# Tuning an antibody against an HMA domain

A lone tryptophan sat on a strand of our target, amid polar side chains and near a helical stretch that offered two alanines and a proline. This was the site presented to an antibody Fv by an HMA domain-containing protein from the Bacteroidota/Chlorobiota group.

Here was the target sequence: METLNFKTNIKCSGCIAAVTPYLNDIEQVDGWNVDINSPDKILTVQTTDNRVGELVQQAVERAGYRAEPIPRP

And here was the starting antibody: VH: EVQLVQSGAEVKKPGASVKVSCKASGYTFLDYFIHWVRQAPGQGLEWIGYILLVYGYTTYRRKFQGRVTMTADTSTSTVYMELSSLRSEDTAVYYCARSEVELSSQALDYWGQGTLVTVSS VL: DVQVTQSPSSLSASVGDRVTITCRSSQSLTNINLIAQISWYLHKPGKAPQLLIYEASTRASGVPDRFSGSGSGTDFTLTISSLQPEDFATYYCQQSNRKYSTFGQGTKVEIK

A model of the two together, with the target as the first chain:
Amino acid sequence: METLNFKTNIKCSGCIAAVTPYLNDIEQVDGWNVDINSPDKILTVQTTDNRVGELVQQAVERAGYRAEPIPRP
Amino acid sequence: EVQLVQSGAEVKKPGASVKVSCKASGYTFLDYFIHWVRQAPGQGLEWIGYILLVYGYTTYRRKFQGRVTMTADTSTSTVYMELSSLRSEDTAVYYCARSEVELSSQALDYWGQGTLVTVSS
Amino acid sequence: DVQVTQSPSSLSASVGDRVTITCRSSQSLTNINLIAQISWYLHKPGKAPQLLIYEASTRASGVPDRFSGSGSGTDFTLTISSLQPEDFATYYCQQSNRKYSTFGQGTKVEIK
Repeated sequence: METLNFKTNIKCSGCIAAVTPYLNDIEQVDGWNVDINSPDKILTVQTTDNRVGELVQQAVERAGYRAEPIPRP
Repeated sequence: EVQLVQSGAEVKKPGASVKVSCKASGYTFLDYFIHWVRQAPGQGLEWIGYILLVYGYTTYRRKFQGRVTMTADTSTSTVYMELSSLRSEDTAVYYCARSEVELSSQALDYWGQGTLVTVSS
Repeated sequence: DVQVTQSPSSLSASVGDRVTITCRSSQSLTNINLIAQISWYLHKPGKAPQLLIYEASTRASGVPDRFSGSGSGTDFTLTISSLQPEDFATYYCQQSNRKYSTFGQGTKVEIK
């Protein structure tokens, strides 16, 4: 199980609802959360395949938001 | 006052289907998920899935995929859960419960009264 | 699926006792930048479950101060600081960190 992190502009409750179908439909995504209280609105994704970062970014963009990958430590 | 009122008890034979309703009142219907949770006799709570009402998006626990369908009628603020190909082990009290879209925790803050579904020959 | 397991399965206690129930997940729920999505419920026979705690430690509206939640990683606890007669019930934890939510098996609290 790998963790990917993204800086986002997902800042509201309606934003969480909007991204939910797109993120859940990525088969390799096991779970995710957005810390809307953080300055960078960090999206954290649990995945079985850490190559899905572009799919996650595209999913967030299709929902109308932006996601910038944060390099893995 | 927030209320979730469910349809009455049902008795079904194996192989049949059941459709349980959950009517919501006292809040903005589309701002919430509606989850379904069941409890078989002598057992704990078992999560079935949810419907995200604003988009009609559904997610089902894998063991129920292919047998469960959740739908909504926004004009009556009512959610339905249909479970098909019933088996005796599907005998349970079925609950609807809401979670606020704003809370990523998906905590179930209000529950329906429960609907007993009995599957027997 | 992430499983959550409660301990103990049942307990007996007296009014005024401090009661602690644990919920252990099969995978860590508070890894880097993850927020624990653990909720606790009270369930009495013939009634609907009642939310007590969400996000591991936040009390739901109207829930008495004697109920508190804590924990991180794989280990989470519900504490009742001074057990009252109305607290006789079965308690459930729930994780919603993953796409598919799961409940613990329950902890029955009996008043001596």

Every structure and every effect on binding described here was computed, not measured. Numbering ran sequentially along each chain, without an antibody scheme. I will call antibody residues heavy or light, and the best design at each moment the parent.

## Heavy serine 104 to alanine

We began in CDR-H3, where heavy Ser104 had no lasting contact with the target. The mutant scored about level with the parent and was set aside. Alanine only grazed target Asn33, while light-chain contacts with target Thr44 and Asp35 were lost.

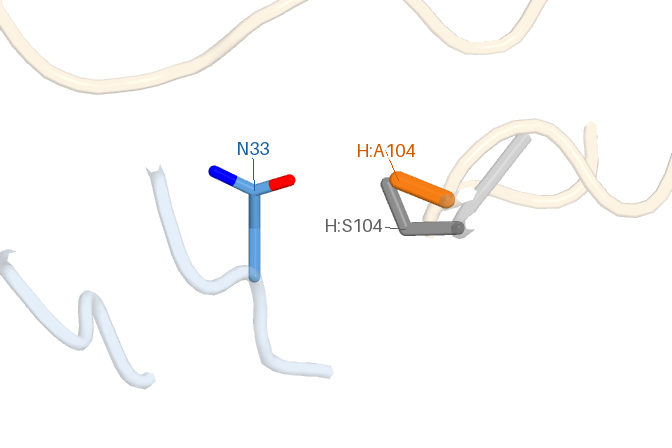
Heavy serine 104 to alanine near target Asn33, with the old side chain gray, the new one orange and the target blue. Here and below, any dashes link polar atoms that lie close in one sampled model; the text follows the consensus of the predictions, so the two can differ.

## Heavy tyrosine 57 to tryptophan

In CDR-H2, heavy Tyr57 rested against target Pro21 and Asn24 and hydrogen-bonded to Asp25. Tryptophan was predicted to destabilize the complex severely. No reliable pose emerged, so I can only suggest that the double ring was too bulky for this helical surface.

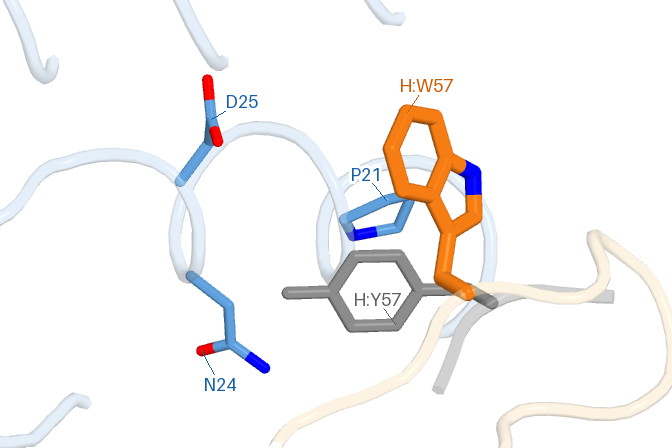
Heavy tyrosine 57 to tryptophan, with target Pro21, Asn24 and Asp25.

## Heavy leucine 52 to tryptophan

Heavy Leu52, in the same loop, nestled among target Ala17, Thr20 and Pro21. This mutant came out far behind in the prediction. Its placement was uncertain, but a spot that fitted leucine plausibly lacked room for an indole.

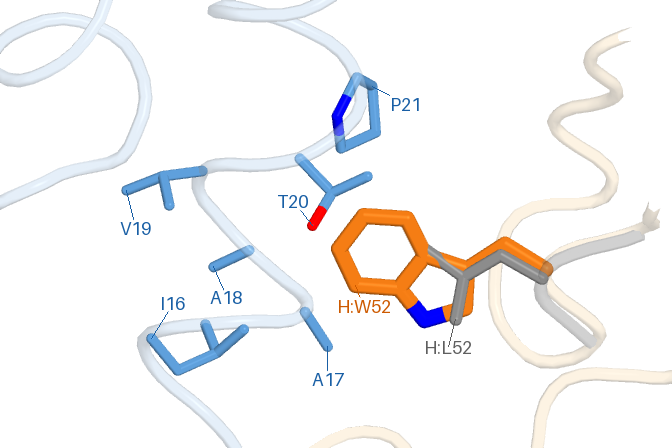
Heavy leucine 52 to tryptophan, laid onto the parent's pose beside target Ala17, Thr20 and Pro21.

## Heavy leucine 52 to isoleucine; light asparagine 97 to phenylalanine, arginine 98 to lysine and lysine 99 to glycine

Besides the helix contact of heavy Leu52, these mutations involved CDR-L3. Light Asn97 brushed target Gly31 and Trp32, light Arg98 formed a salt bridge with target Asp30, and light Lys99 hydrogen-bonded to the target backbone at Asn24, Ile26, Val29 and Asp30.

Predicted affinity was far lower. With four mutations and no trustworthy structure, the blame could not be assigned.

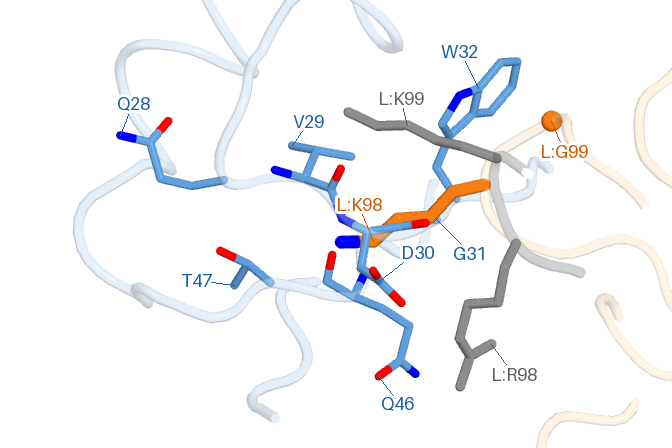
Light arginine 98 to lysine and lysine 99 to glycine, laid onto the parent's pose near target Asp30 and Trp32.

## Heavy tyrosine 57 to leucine

Heavy Tyr57 offered a ring to target Pro21 and Asn24 and a hydrogen bond to Asp25. With leucine, the modelled interface deteriorated sharply. The antibody could not be placed with confidence, and I would infer that hydrophobicity alone was insufficient here.

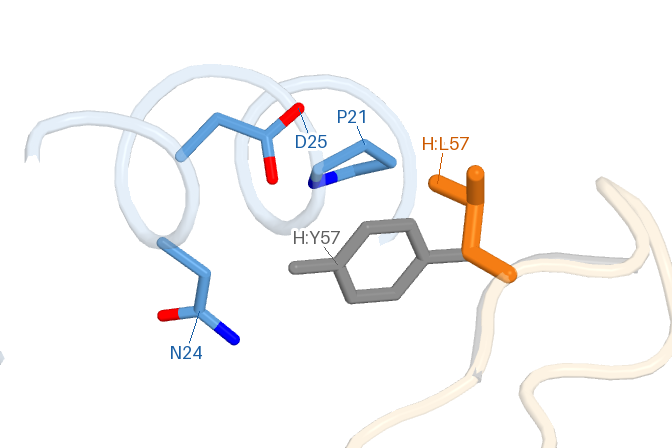
Heavy tyrosine 57 to leucine, laid onto the parent's pose beside target Pro21, Asn24 and Asp25.

## Light leucine 34 to tyrosine

Over in CDR-L1, light Leu34 lay against the target strand bearing Thr44 and Gln46. The prediction hardly moved, and the parent stayed. Tyrosine kept target Thr44 and exchanged Gln46 for Asn33, while two neighboring contacts disappeared, apparently an even trade.

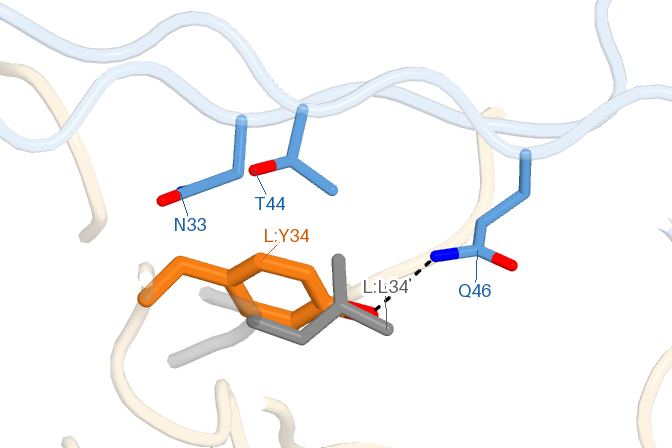
Light leucine 34 to tyrosine, with target Asn33, Thr44 and Gln46.

## Heavy tyrosine 57 to phenylalanine

This mutation removed only the hydroxyl of heavy Tyr57, the hydrogen-bond partner of target Asp25. It scored below the parent. The ring still met target Pro21 and Asn24 and added Thr20, but the bond was gone, suggesting that the polar tip mattered.

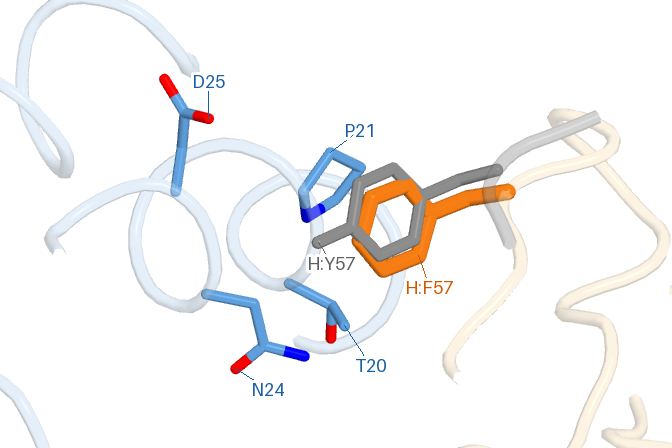
Heavy tyrosine 57 to phenylalanine, with target Thr20, Pro21, Asn24 and Asp25.

## Light asparagine 33 to glycine

Light Asn33 touched target Asn5, Ile42 and Thr44, hydrogen-bonding to the first and last. Predicted affinity was essentially unchanged, and glycine was not kept. Its backbone bonded to target Asn33, and heavy Arg62 gained a salt bridge with target Glu27, perhaps offsetting the losses.

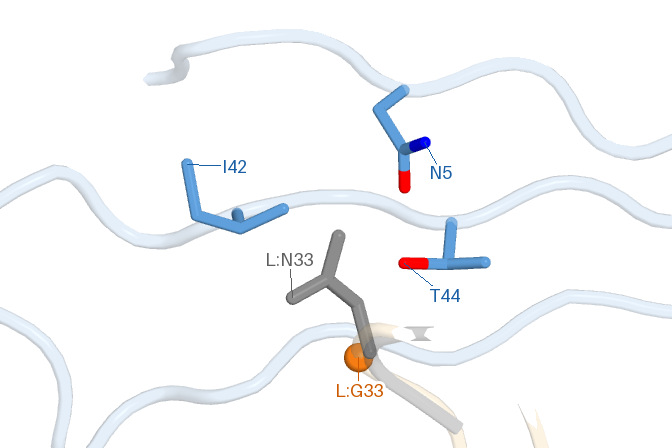
Light asparagine 33 to glycine, with target Asn5, Ile42 and Thr44.

## Heavy tyrosine 50 to proline and threonine 59 to valine; light asparagine 33 to glycine and isoleucine 35 to phenylalanine

Heavy Tyr50 hydrogen-bonded to target Asn24, which heavy Thr59 only skimmed. Light Asn33 held target Asn5, Ile42 and Thr44, and light Ile35 leaned on target Asp35. The combination roughly tied with the parent, which remained in place.

Heavy Pro50 lost the bond, and heavy Val59 remained marginal. Light Gly33 and Phe35 both bonded through their backbones to target Asn33, with the new ring against target Asn33 and Asp35. Gains and losses may have cancelled.

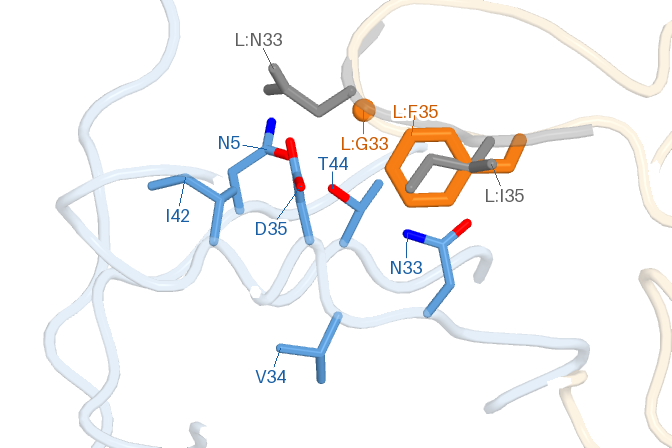
Light asparagine 33 to glycine and isoleucine 35 to phenylalanine, with target Asn33, Asp35 and Thr44.

## Heavy tyrosine 57 to proline; light isoleucine 32 to proline, asparagine 33 to aspartate and arginine 98 to tyrosine

Light Ile32 had no steady partner, but heavy Tyr57 bonded to target Asp25, light Asn33 to target Asn5 and Thr44, and light Arg98 to target Asp30. The mutant scored far below the parent and yielded no dependable pose. Losing heavy Tyr57 was one suspect, although two prolines could also have distorted the loops.

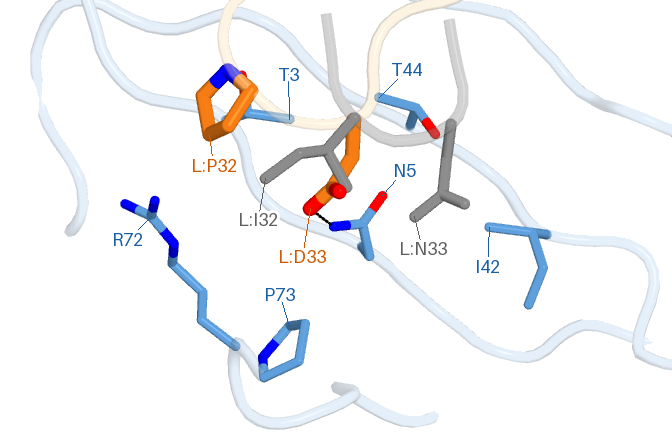
Light asparagine 33 to aspartate and isoleucine 32 to proline, with target Asn5, Ile42 and Thr44.

## Heavy leucine 52 to lysine and tyrosine 57 to histidine; light asparagine 97 to glycine and lysine 99 to histidine

Both heavy residues covered the helical surface around target Pro21. Light Asn97 grazed target Gly31 and Trp32, and light Lys99 held the nearby target backbone. Together, the mutations were predicted to destabilize the complex greatly. The geometry was unresolved, though a charge facing the largely nonpolar helix patch may have contributed.

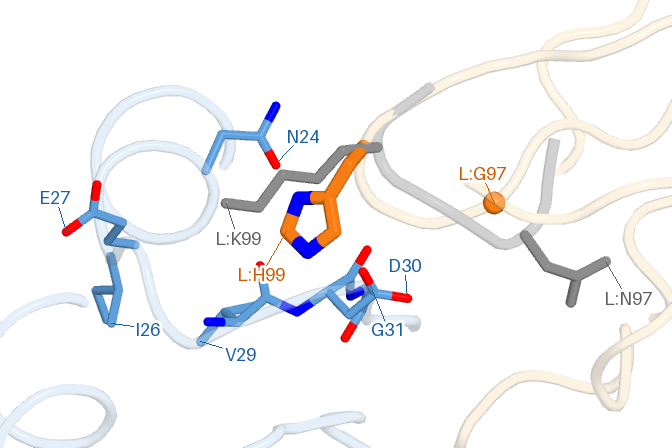
Light lysine 99 to histidine and asparagine 97 to glycine, laid onto the parent's pose near target Asn24, Asp30 and Gly31.

## Heavy glutamate 102 to leucine; light asparagine 31 to aspartate, alanine 36 to serine and lysine 99 to asparagine

Heavy Glu102 touched only target Ser13, and light Asn31 and Ala36 had no stable contacts. Light Lys99 bonded to the target backbone at Asn24, Ile26, Val29 and Asp30. This mutant came out ahead in the prediction and became the parent.

The pose shifted. Heavy Leu102 met target Cys12, Ser13 and Ile36, a partly hydrophobic patch that plausibly suited leucine better than a carboxylate. Light Ser36 hydrogen-bonded to target Asn33, light Asn99 lay against target Asp30 and Gly31, and light Asp31 brushed target Asn5 and Thr44.

Heavy Val101 also reached target Ile16. However, heavy Tyr57 lost its bond to target Asp25, and light Asp1 approached the like-charged target Asp30. No single mutation could claim the gain.

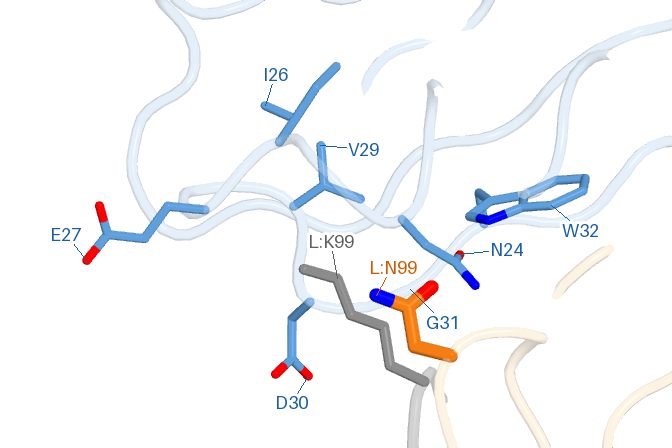
Light lysine 99 to asparagine, with target Asn24, Asp30 and Gly31.

## Light arginine 98 to valine

In the shifted pose, light Arg98 lay against target Trp32, our tryptophan, and hydrogen-bonded to target Asn33. Valine left predicted affinity much lower. It touched target Thr20 and Trp32 and bonded backbone to backbone with the latter, but the Asn33 bond vanished, as did one between light Tyr100 and target Asp30. A short, branched side chain probably could not replace arginine's reach and polar end.

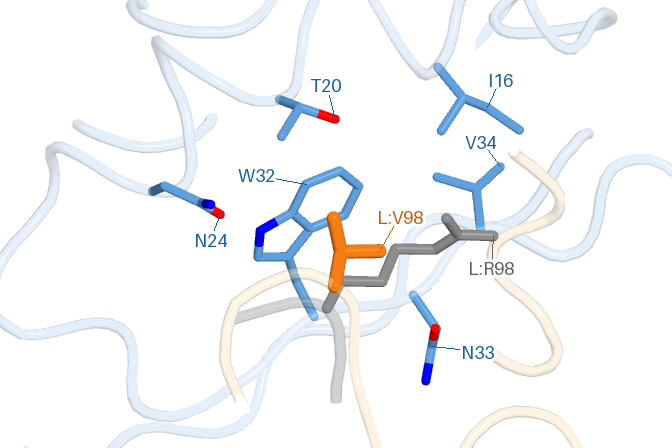
Light arginine 98 to valine, with target Thr20, Trp32 and Asn33.

## Heavy serine 104 to alanine, revisited

Heavy Ser104 now made a backbone hydrogen bond to target Asn33. With alanine the modelled interface improved, and the mutation was carried forward. Alanine settled against target Asn33, and light Arg98 gained a backbone bond to target Asn24. Notice that this mutation had been neutral earlier; the new pose had presumably given the methyl group a surface to meet.

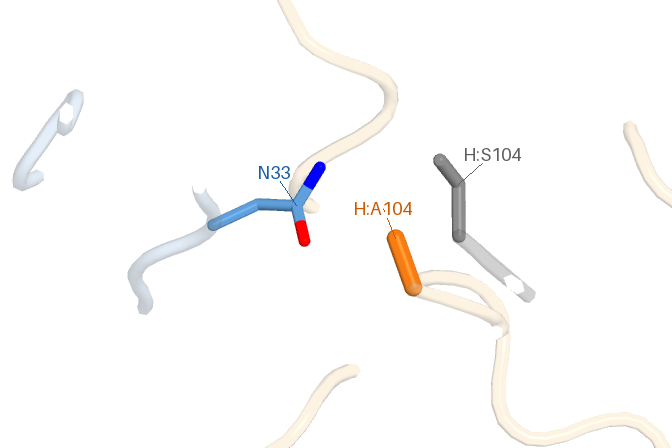
Heavy serine 104 to alanine beside target Asn33, with the old binder laid onto the new pose.

## Heavy tyrosine 50 to phenylalanine

Heavy Tyr50 still hydrogen-bonded to target Asn24. Removing its hydroxyl was predicted to stabilize the complex, giving us a new parent. Phenylalanine scarcely reached target Asn24, but heavy Ala104 gained a backbone bond to target Asn33, and light Gln27 engaged target Gln46. The local contacts did not explain the gain; perhaps the antibody seated itself better overall.

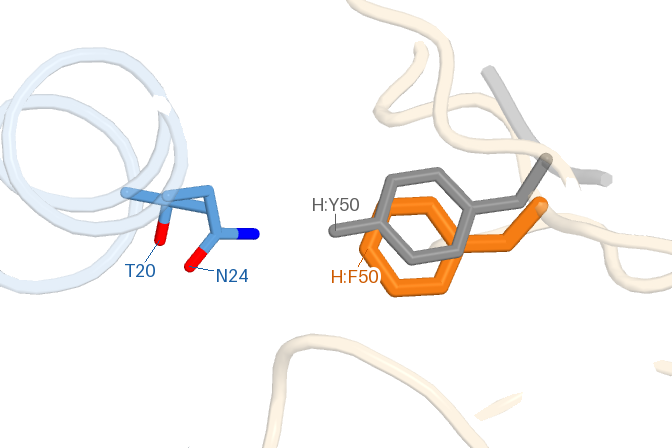
Heavy tyrosine 50 to phenylalanine, with target Thr20 and Asn24.

## Heavy leucine 52 to isoleucine

Heavy Leu52 now rested on target Ala17 and Thr20. Its isomer scored below the parent. Isoleucine traded target Ala17 for Pro21, and despite some new contacts elsewhere, heavy Tyr57 came away from target Asn24. Branching nearer the backbone may have disturbed the loop's fit.

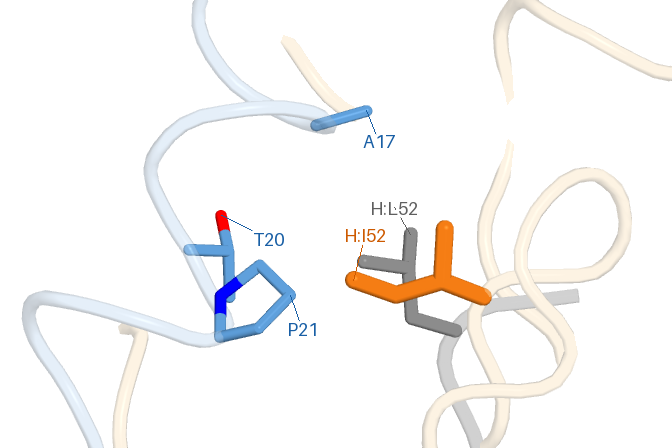
Heavy leucine 52 to isoleucine, with target Ala17, Thr20 and Pro21.

## Light arginine 98 to phenylalanine

Light Arg98 ran along target Trp32 and Asn33, bonding to Asn33 and, through its backbone, to Asn24. The mutant fell behind in the prediction. The ring kept those neighbors and added target Ile16, but lost the Asn33 bond, while light Asn97 and Asn99 released the backbone of target Asp30. Extra hydrophobic contact apparently did not repay the disrupted polar network.

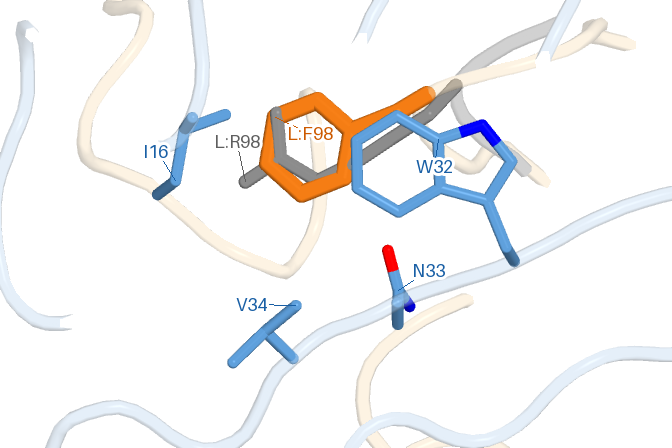
Light arginine 98 to phenylalanine, with target Ile16, Trp32 and Asn33.

## Heavy tyrosine 57 to phenylalanine, revisited

In this parent, heavy Tyr57 touched target Pro21 and Asn24 and once again bonded to Asp25. Predicted affinity was lower with phenylalanine. The ring contacts survived but the bond did not, and heavy Leu102 slipped off target Cys12 and Ile36. The hydroxyl thus seemed useful in both backgrounds.

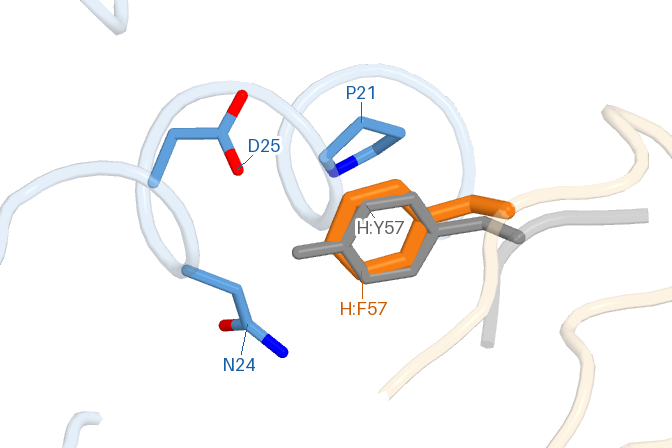
Heavy tyrosine 57 to phenylalanine, with target Pro21, Asn24 and Asp25.

## The final design and what the target favored

The best design combined heavy tyrosine 50 to phenylalanine, glutamate 102 to leucine and serine 104 to alanine with light asparagine 31 to aspartate, alanine 36 to serine and lysine 99 to asparagine. It scored far above the start, with a confidently predicted interface.

Its sequence was: VH: EVQLVQSGAEVKKPGASVKVSCKASGYTFLDYFIHWVRQAPGQGLEWIGFILLVYGYTTYRRKFQGRVTMTADTSTSTVYMELSSLRSEDTAVYYCARSEVLLASQALDYWGQGTLVTVSS VL: DVQVTQSPSSLSASVGDRVTITCRSSQSLTDINLISQISWYLHKPGKAPQLLIYEASTRASGVPDRFSGSGSGTDFTLTISSLQPEDFATYYCQQSNRNYSTFGQGTKVEIK

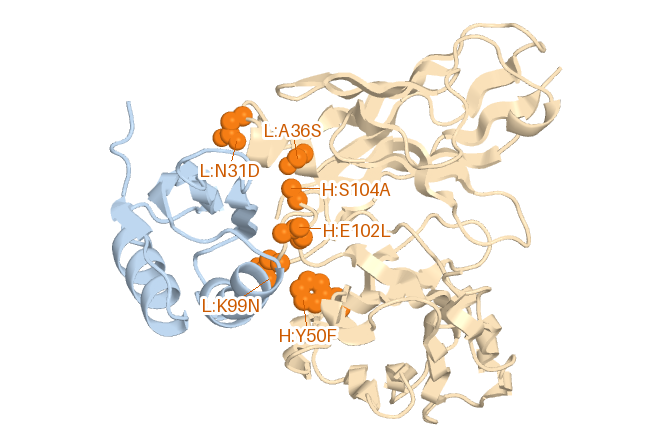
The final complex, with the target pale blue, the antibody pale orange and side chains differing from the start as orange spheres.

So what did the predictions favor? On the helical surface, they favored leucine at heavy 52 against target Ala17 and Thr20, and tyrosine at heavy 57, with a ring for target Pro21 and a hydroxyl for Asp25. Heavy 50 did better without its hydroxyl. Heavy Val101 and Leu102 supplied nonpolar cover around target Cys12, Ile16 and Ile36, although that leucine was never tested alone.

Along the strands, once the pose had shifted, they favored arginine at light 98, spanning target Trp32 and Asn33, and a small alanine at heavy 104. Light Ser36, Asn97, Asn99 and Tyr100 added hydrogen bonds between target Asp30 and Asn33. Light 33 and 34 tolerated the substitutions tried in the starting pose.

The changes to avoid, by these predictions, were extra bulk or earlier branching at heavy 52, replacement of heavy Tyr57, and a purely hydrophobic side chain at light 98.